Client: The target is the DUF7344 domain-containing protein from Natranaeroarchaeum: MGTHGRPASTERRSLTSGSGKRTSEIIRLLAPRRRQRLVAILEKRPATIDRHVVARTLVTEESDTNVPGSAAVQRVEIDLHHNHLPALDEAGVVQYDPERGTVQLRDTSQVKRVLAMVDRQRGYSSGL

The starting nanobody, numbered sequentially along its chain, is: EVQLVESGGGLVQAGGSLRLSCVASGITIGNHIMAWYRQPPGNERDWVATIYPDGTYYADSVKGRFTVSRDNAKNTLYLQMNSLEPEDTATYYCWDDTSLIWGQGTLVTVSS

Backbone model:
């Protein structure tokens, strides 16, 4: 034991209870607007959801359109797969299965607290 | 009252076929994003197939064997399941992603 140092960032969630220490890190991970919208989409859907549905919903919301173009959806889906979903999965915010192309918001007290904090900050900052 | 009611489940031998129906009432589903999910015994719900107004999308495990479709005149979503395997045994649920509404489920049992 003892020599399990992580040479890169990371893997705190399996070794320790990162819950309290990682709340500020999770809030920072949710700074990108796309990640906030992604989590809001998942929050309304308690079941495991297809990554493509998430991508299509994001394009609809970000472009304010009812008819998202297939190229735009594909670009967002690639971005979700390579960037957002792995980061959120590593942080314990979502459970992401890249082979099935499915994602689910984790139902933990830490995730619920972080989402409540993000919602208050967004409402506070929108002000108008 | 808005409802989705699934039917068509039952016991079938491996290699067989079933068609599931999901009848919507209280809403019109013709332009909705609709999906089928399934929950194997003792497991979480897994995504099966999604239908958009302009296309369909399938989980790899059912691709080529299952077909999702809808009949707007009957306000009904369908899942045609062919070449059924024992691992397809599950309760199948209809989901309206546009309205965020689940159906009640219909049980499919595939015996070897």
């Amino acid at each position: 034991m003892g020599t399990h140092g992580r040479p890169a960032s990371t893997e705190r969630r399996s070794l320790t209870s990162g819950s309290g220490k990682r709340t500020s890190e999770i809030i920072r991970l949710l700074a990108p607007r796309r990640r906030q919208r992604l989590v809001a989409i998942l929050e309304k859907r308690p079941a495991t959801i297809d990554r493509h549905v998430v991508a299509r919903t994001l394009v609809t919301e970000e472009s304010d359109t009812n008819v998202p173009g297939s190229a735009a959806v594909q670009r967002v889906e690639i971005d979700l797969h390579h960037n957002h979903l792995p980061a959120l999965d590593e942080a314990g915010v979502v459970q992401y299965d890249p082979e099935r192309g499915t994602v689910q918001l984790r139902d933990t007290s830490q995730v619920k607290r972080v989402l409540a904090m993000v919602d208050r900050q967004r409402g506070y900052s929108s002000g108008l | 009252e808005v409802q989705l009611v699934e039917s068509g489940g039952g016991l079938v031998q491996a290699g067989g076929s079933l068609r599931l129906s999901c009848v919507a009432s209280g809403i019109t589903i013709g332009n909705h994003i609709m999906a089928w999910y399934r929950q194997p015994p003792g497991n979480e719900r897994d995504w099966v197939a999604t239908i958009y107004p302009d296309g369909t999308y399938y989980a790899d495990s059912v691709k080529g064997r299952f077909t999702v479709s809808r009949d707007n005149a009957k306000n009904t979503l369908y899942l045609q399941m062919n070449s059924l395997e024992p691992e397809d045994t599950a309760t199948y649920y209809c989901w309206d992603d546009t309205s965020l509404i689940w159906g009640q489920g219909t049980l499919v049992t595939v015996s070897s």

Consultant: Every structure and outcome here is a computational prediction, not a measurement.

Client: What does changing the binder's tyrosine 52 to threonine, in CDR2, do?

Consultant: The mutant ranks lower than the starting design, which remains the parent sequence. Tyr52 lies against the target's His52 and Arg56, whereas threonine yields no reliable pose. A small side chain probably cannot cover the surface that the ring does.

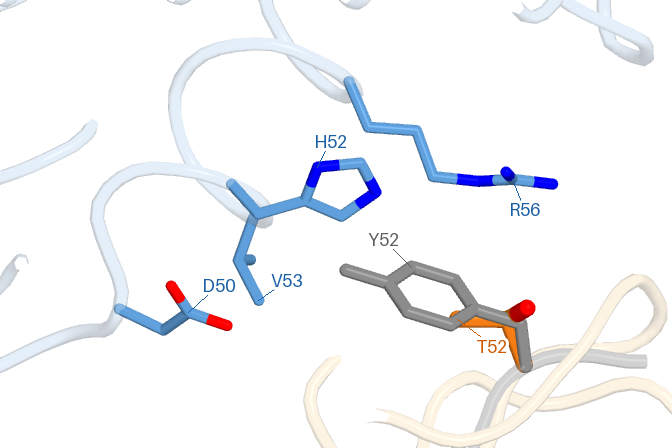
Tyrosine 52 to threonine, laid onto the parent's pose, with the old side chain gray, the new one orange, and target Asp50, His52, Val53 and Arg56 blue. Here and below, any dashes link polar atoms that lie close in one sampled model; the text counts only contacts that most of the models share.

Client: What about tyrosine 57 to histidine, also in CDR2?

Consultant: It ranks far higher and becomes the parent sequence. Tyr57 rests against the target's His52, while His57 only grazes that residue and Asp50. A smaller ring able to donate hydrogen bonds may suit the space beside an aspartate, but such light contacts do not explain so large a gain.

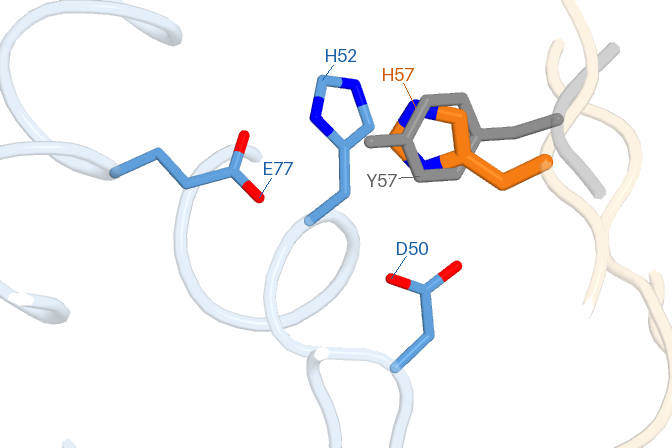
Tyrosine 57 to histidine, with target Asp50, His52 and Glu77.

Client: And alanine 59 to methionine, further along CDR2?

Consultant: This edit is predicted to be advantageous and is carried forward. Ala59 has no consistent contact with the target, but the longer methionine just reaches its Arg100. The binder's Trp47 also gains a backbone hydrogen bond to that arginine, so the benefit may be partly indirect.

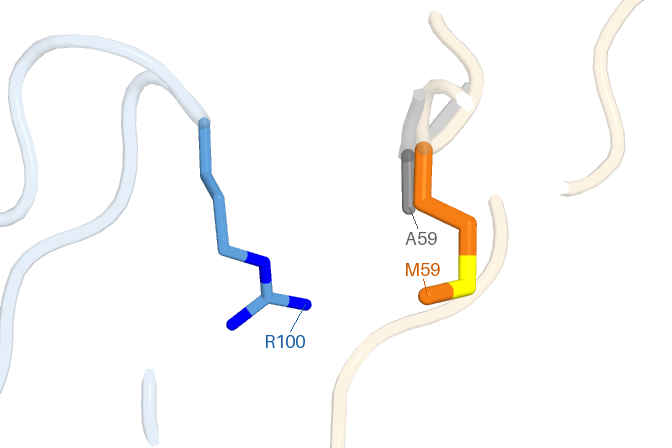
Alanine 59 to methionine, with target Arg100.

Client: How does tyrosine 52 to arginine fare?

Consultant: It is a far poorer predicted binder. In the current parent sequence, Tyr52 hydrogen-bonds to the target's Asp50 and sits against His52 and Arg56. Arginine touches and hydrogen-bonds to the target's His52 but loses the other two partners. Its positive charge may be unwelcome so near Arg56.

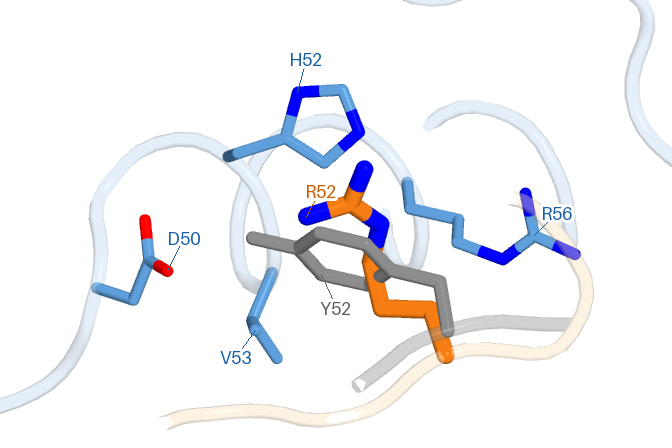
Tyrosine 52 to arginine, with target Asp50, His52, Val53 and Arg56.

Client: In CDR1, what happens with isoleucine 33 to aspartate?

Consultant: The mutant ranks higher, so Asp33 joins His57 and Met59 in the parent sequence. Isoleucine leans on Val53 and Arg56 in a target helix. Aspartate keeps both contacts and adds a salt bridge to Arg56, a plausible source of the gain. Elsewhere, the binder's Asp97 picks up a backbone hydrogen bond to the target's Arg45.

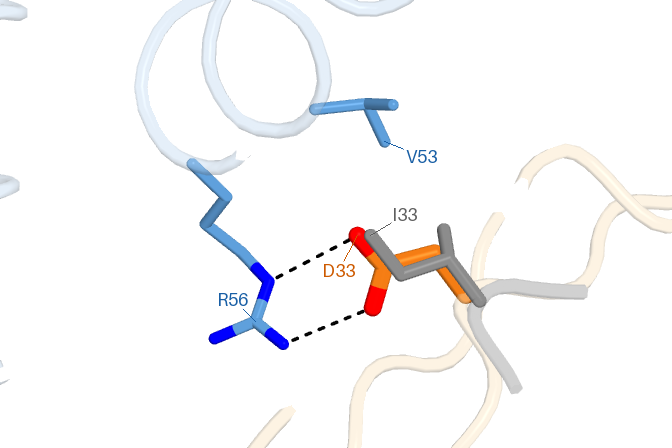
Isoleucine 33 to aspartate, with target Val53 and Arg56.

Client: What about serine 99 to asparagine, in CDR3?

Consultant: It is predicted to be tolerated, ranking about level with the parent sequence, which keeps its serine. Neither small polar side chain engages the target steadily, so there appears to be little to gain or lose.

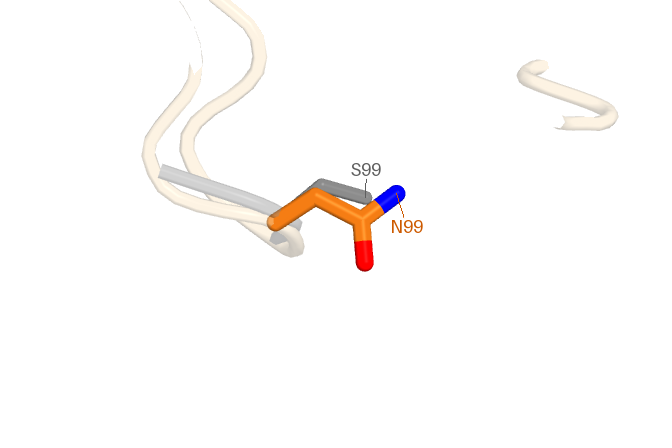
Serine 99 to asparagine, with no target residue near enough to draw.

Client: And threonine 50 to lysine, in CDR2?

Consultant: That is predicted to be severely damaging. Thr50 hydrogen-bonds to the target's Asp50 and nestles against Val53, a good match for a side chain with both a hydroxyl and a methyl group. The lysine mutant cannot be placed on the target with confidence. Although its charge complements aspartate, lysine is probably too long for this spot.

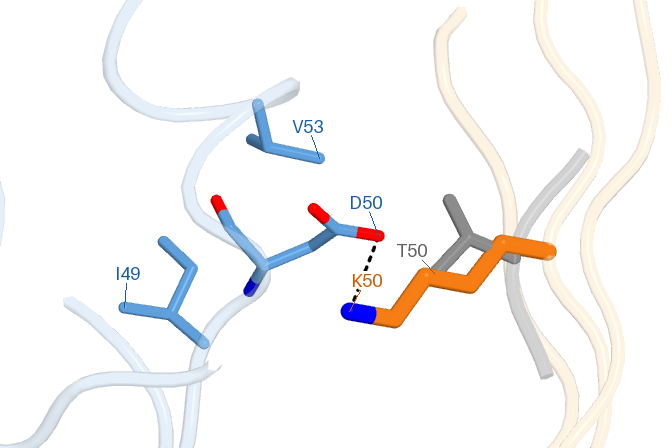
Threonine 50 to lysine, with target Ile49, Asp50 and Val53.

Client: What does glycine 30 to serine do in CDR1?

Consultant: The ranking is essentially unchanged, and the edit is not kept. Neither glycine nor serine makes a lasting contact with the target, so the added hydroxyl seems to have no partner there.

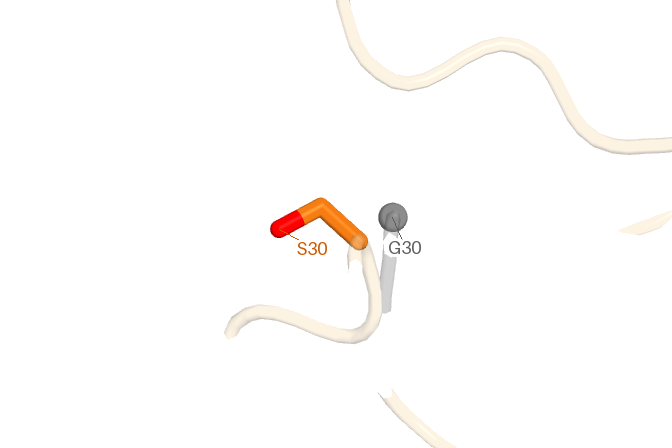
Glycine 30 to serine, with no target residue close enough to show.

Client: How about aspartate 33 to glycine?

Consultant: This mutant ranks far lower. Removing the side chain removes the salt bridge to the target's Arg56 and the packing against both it and Val53. The binder's Thr50 and His57 also lose hydrogen bonds that they make to the target's Asp50 in the parent sequence, with His57 settling against the target's His52 instead. Asp33 may therefore help hold CDR2 in place on the target.

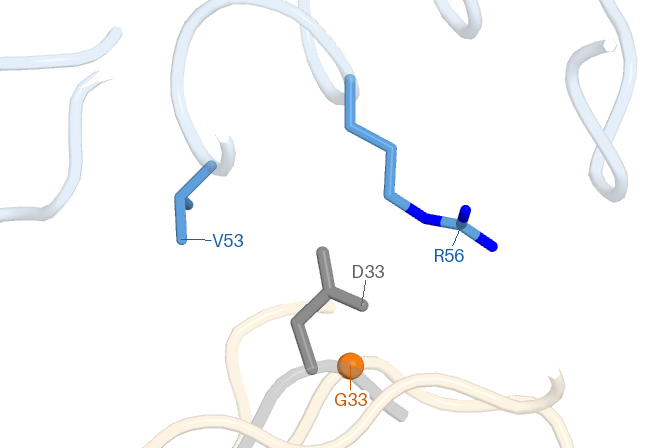
Aspartate 33 to glycine, with target Val53 and Arg56.

Client: And aspartate 33 to leucine?

Consultant: It is a poorer predicted binder than the parent sequence, though the drop is smaller than with glycine. Leucine only brushes the target's Val53, Arg56 and Thr57, and cannot form aspartate's salt bridge. Hydrophobic bulk seems to be at best a partial substitute.

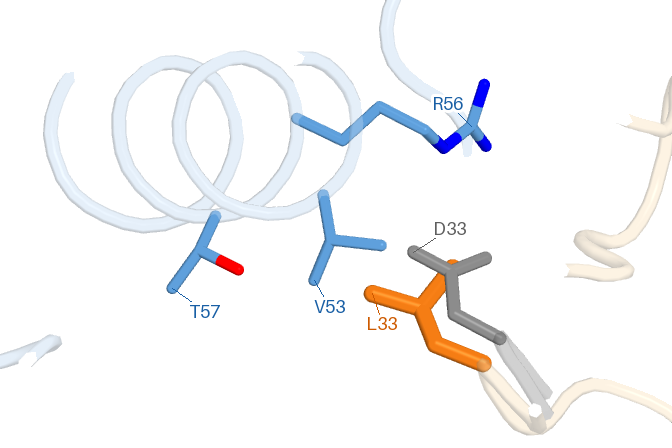
Aspartate 33 to leucine, with target Val53, Arg56 and Thr57.

Client: In CDR3, what comes of aspartate 97 to phenylalanine?

Consultant: The edit is predicted to be highly damaging. Asp97 holds the target's Arg45 through a salt bridge and a backbone hydrogen bond, while lying against it and Val53. Phenylalanine touches both residues and Ile49 too, but makes neither polar interaction, and the binder's Leu100 loses contact with the target's Lys44. The extra nonpolar contact apparently cannot repay those losses.

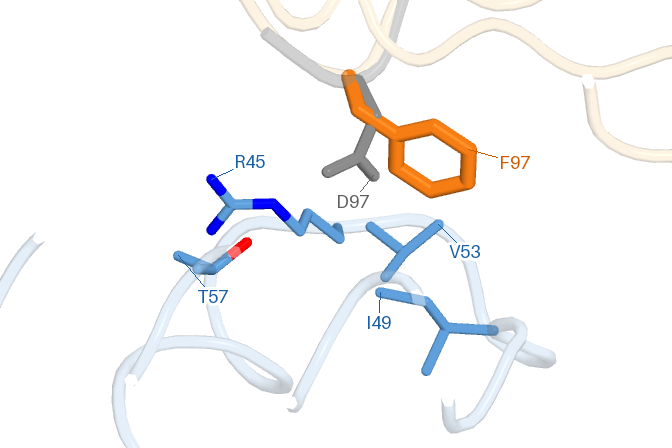
Aspartate 97 to phenylalanine, with target Arg45, Ile49, Val53 and Thr57.

Client: What about tyrosine 52 to phenylalanine?

Consultant: It is predicted to be tolerated, with about the same rank, and the parent sequence keeps tyrosine. Phenylalanine gives up the hydrogen bond to the target's Asp50 and the contact with Val53, but stays against His52 and Arg56. The binder's His57 also gains contact with the target's His52. Taken with the threonine and arginine mutants, this suggests that the ring matters more than its hydroxyl.

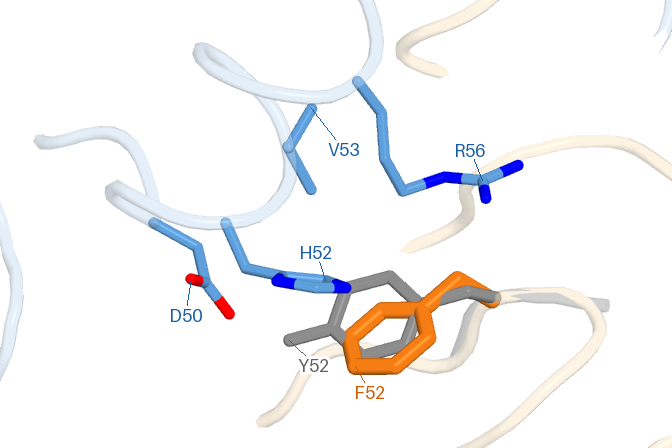
Tyrosine 52 to phenylalanine, with target Asp50, His52, Val53 and Arg56.

Client: How does tryptophan 95 to serine, in CDR3, turn out?

Consultant: It ranks far lower. Trp95 only skims the target's Arg45 and Pro46, and serine has no stable contact, yet the pose shifts. The binder's own Arg45 and Trp47 now pair their backbones with that of the target's Thr48, and Trp47 meets Val53. Meanwhile, the binder's Asp33 parts from the target's Arg56, and its Tyr37 loses a hydrogen bond to the Thr48 backbone. The bulky tryptophan may support the shape of the binding face despite touching so little of the target.

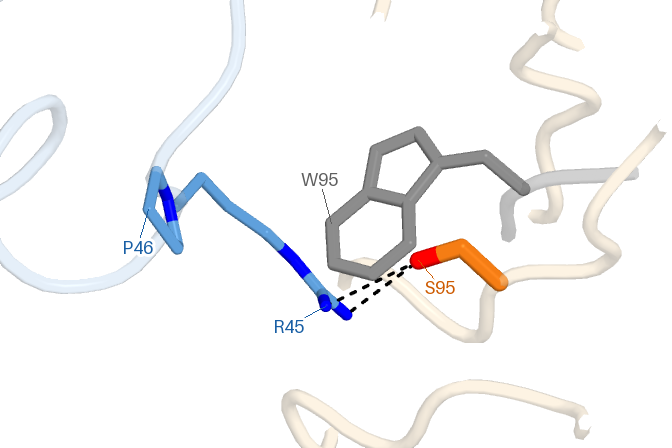
Tryptophan 95 to serine, with target Arg45 and Pro46.

Client: And tyrosine 52 to aspartate?

Consultant: The mutant is a much poorer predicted binder. It adopts a different pose, in which tyrosine's contacts with the target's Asp50, His52, Val53 and Arg56 give way to a faint touch on Arg22. An acid might look like a partner for Arg56, but it sacrifices the ring and may be repelled by Asp50.

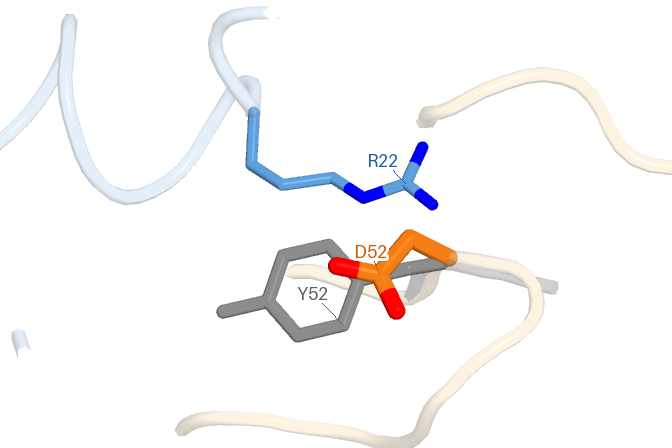
Tyrosine 52 to aspartate, with the old binder laid onto the new pose and target Arg22 shown.

Client: What happens with leucine 100 to tryptophan, in CDR3?

Consultant: It is predicted to be strongly damaging. Both side chains lie against the target's Lys44 and Arg45, whose long carbon stems offer nonpolar surface, so the contacts do not account for the drop. The large, rigid indole may simply fit less comfortably.

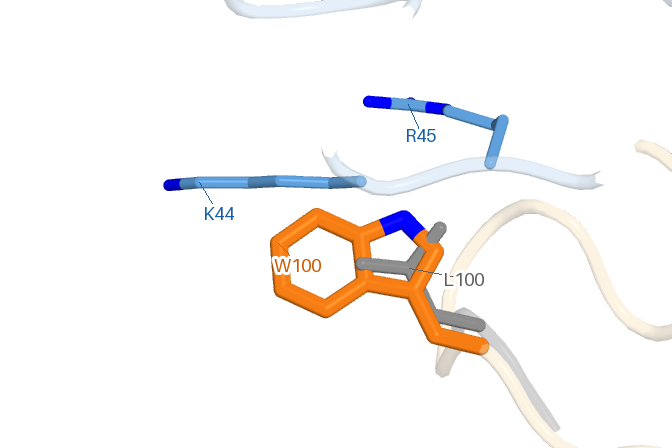
Leucine 100 to tryptophan, with target Lys44 and Arg45.

Client: How about aspartate 33 to asparagine?

Consultant: This ranks far below the parent sequence. Asparagine leaves the target's Val53 and Arg56 and hydrogen-bonds to Asn66 instead. The binder's Arg45 gains contacts with the target's Ala47 and Thr48, and Trp95 settles against the target's Arg45. However, the binder's Tyr37 and Asp97 lose their hydrogen bonds to the target's Thr48 and Arg45, and His57 no longer rests on Asp50. Because asparagine is nearly the same size as aspartate, the missing charge is the likely cause.

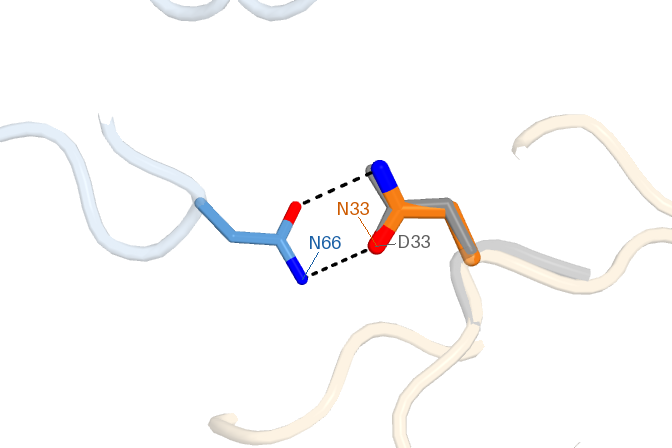
Aspartate 33 to asparagine, with the old binder laid onto the new pose and target Asn66 shown.

Client: And aspartate 33 to tryptophan?

Consultant: It is a far poorer predicted binder. Tryptophan spreads over the target's Arg56, Thr57 and Thr60, without the salt bridge or the Val53 contact. The binder's Asp54 and His57 gain contacts with the target's Val67 and His52, respectively. But the binder's Tyr37 and Thr50 lose their hydrogen bonds, and Trp47 leaves the target's Thr102. Making room for the large ring seems to disturb much of the interface.

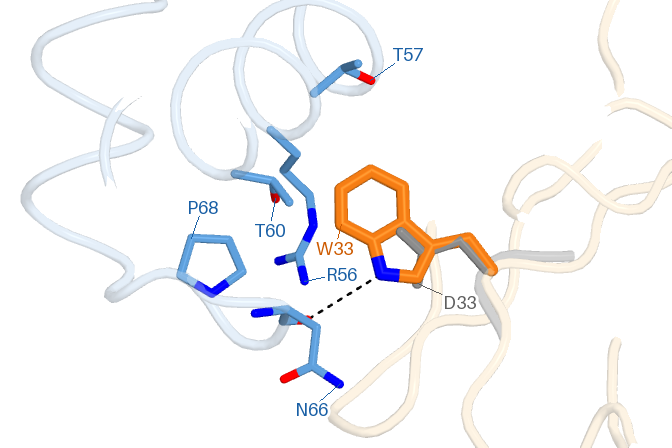
Aspartate 33 to tryptophan, with the old binder laid onto the new pose and target Arg56, Thr57, Thr60, Asn66 and Pro68 shown.

Client: What does aspartate 97 to glutamate do?

Consultant: The mutant ranks lower, so aspartate stays. Glutamate preserves the salt bridge and backbone hydrogen bond to the target's Arg45, as well as the Val53 contact, but no longer packs closely against the arginine. Keeping the charge probably explains why it costs less than phenylalanine, while the extra methylene may loosen the fit.

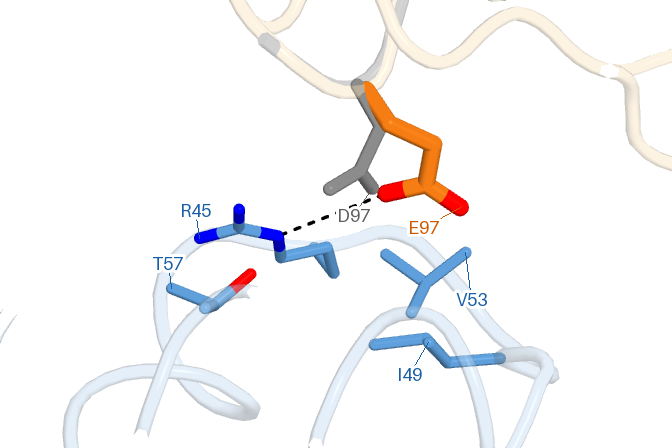
Aspartate 97 to glutamate, with target Arg45, Ile49, Val53 and Thr57.

Client: Which design is best overall?

Consultant: It combines tyrosine 57 to histidine, alanine 59 to methionine and isoleucine 33 to aspartate. It ranks far higher than the starting design, and its interface is predicted with confidence. Its sequence is: EVQLVESGGGLVQAGGSLRLSCVASGITIGNHDMAWYRQPPGNERDWVATIYPDGTHYMDSVKGRFTVSRDNAKNTLYLQMNSLEPEDTATYYCWDDTSLIWGQGTLVTVSS

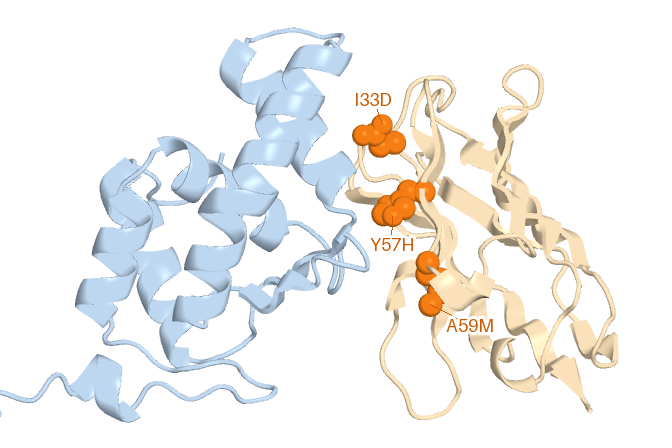
The whole final complex, with the target pale blue, the binder pale orange, and the changed side chains Asp33, His57 and Met59 as orange spheres.

Client: So what does this target want from a binder?

Consultant: The predictions favor short acidic side chains at binder positions 33 and 97, paired with the target's Arg56 and Arg45. Around the target's Asp50, they favor the compact hydrogen-bonding residues Thr50 and His57. Binder position 52 does best with an aromatic ring, tyrosine or phenylalanine, against the target's His52 and Arg56. Leucine is preferred to tryptophan at 100, beside the target's Lys44 and Arg45, and Trp95 and Met59 appear helpful despite little direct contact.

The modelled interface also draws on framework residues that no mutant tests. The binder's Tyr37 hydrogen-bonds to the backbone of the target's Thr48, and its Asp46 forms a salt bridge with Arg100. Its Trp47 engages the target's Asp50, Arg100 and Thr102, and its Trp102 rests on Pro46.

The predictions argue against removing the charge at 33 or 97, lengthening the acid at 97, putting lysine at 50, replacing the ring at 52 with a small or charged side chain, and shrinking Trp95 to serine. Positions 30 and 99 tolerate the small polar edits tried. At the interface itself, the predictions favor a complementary charge only where the side chain's size and shape also fit.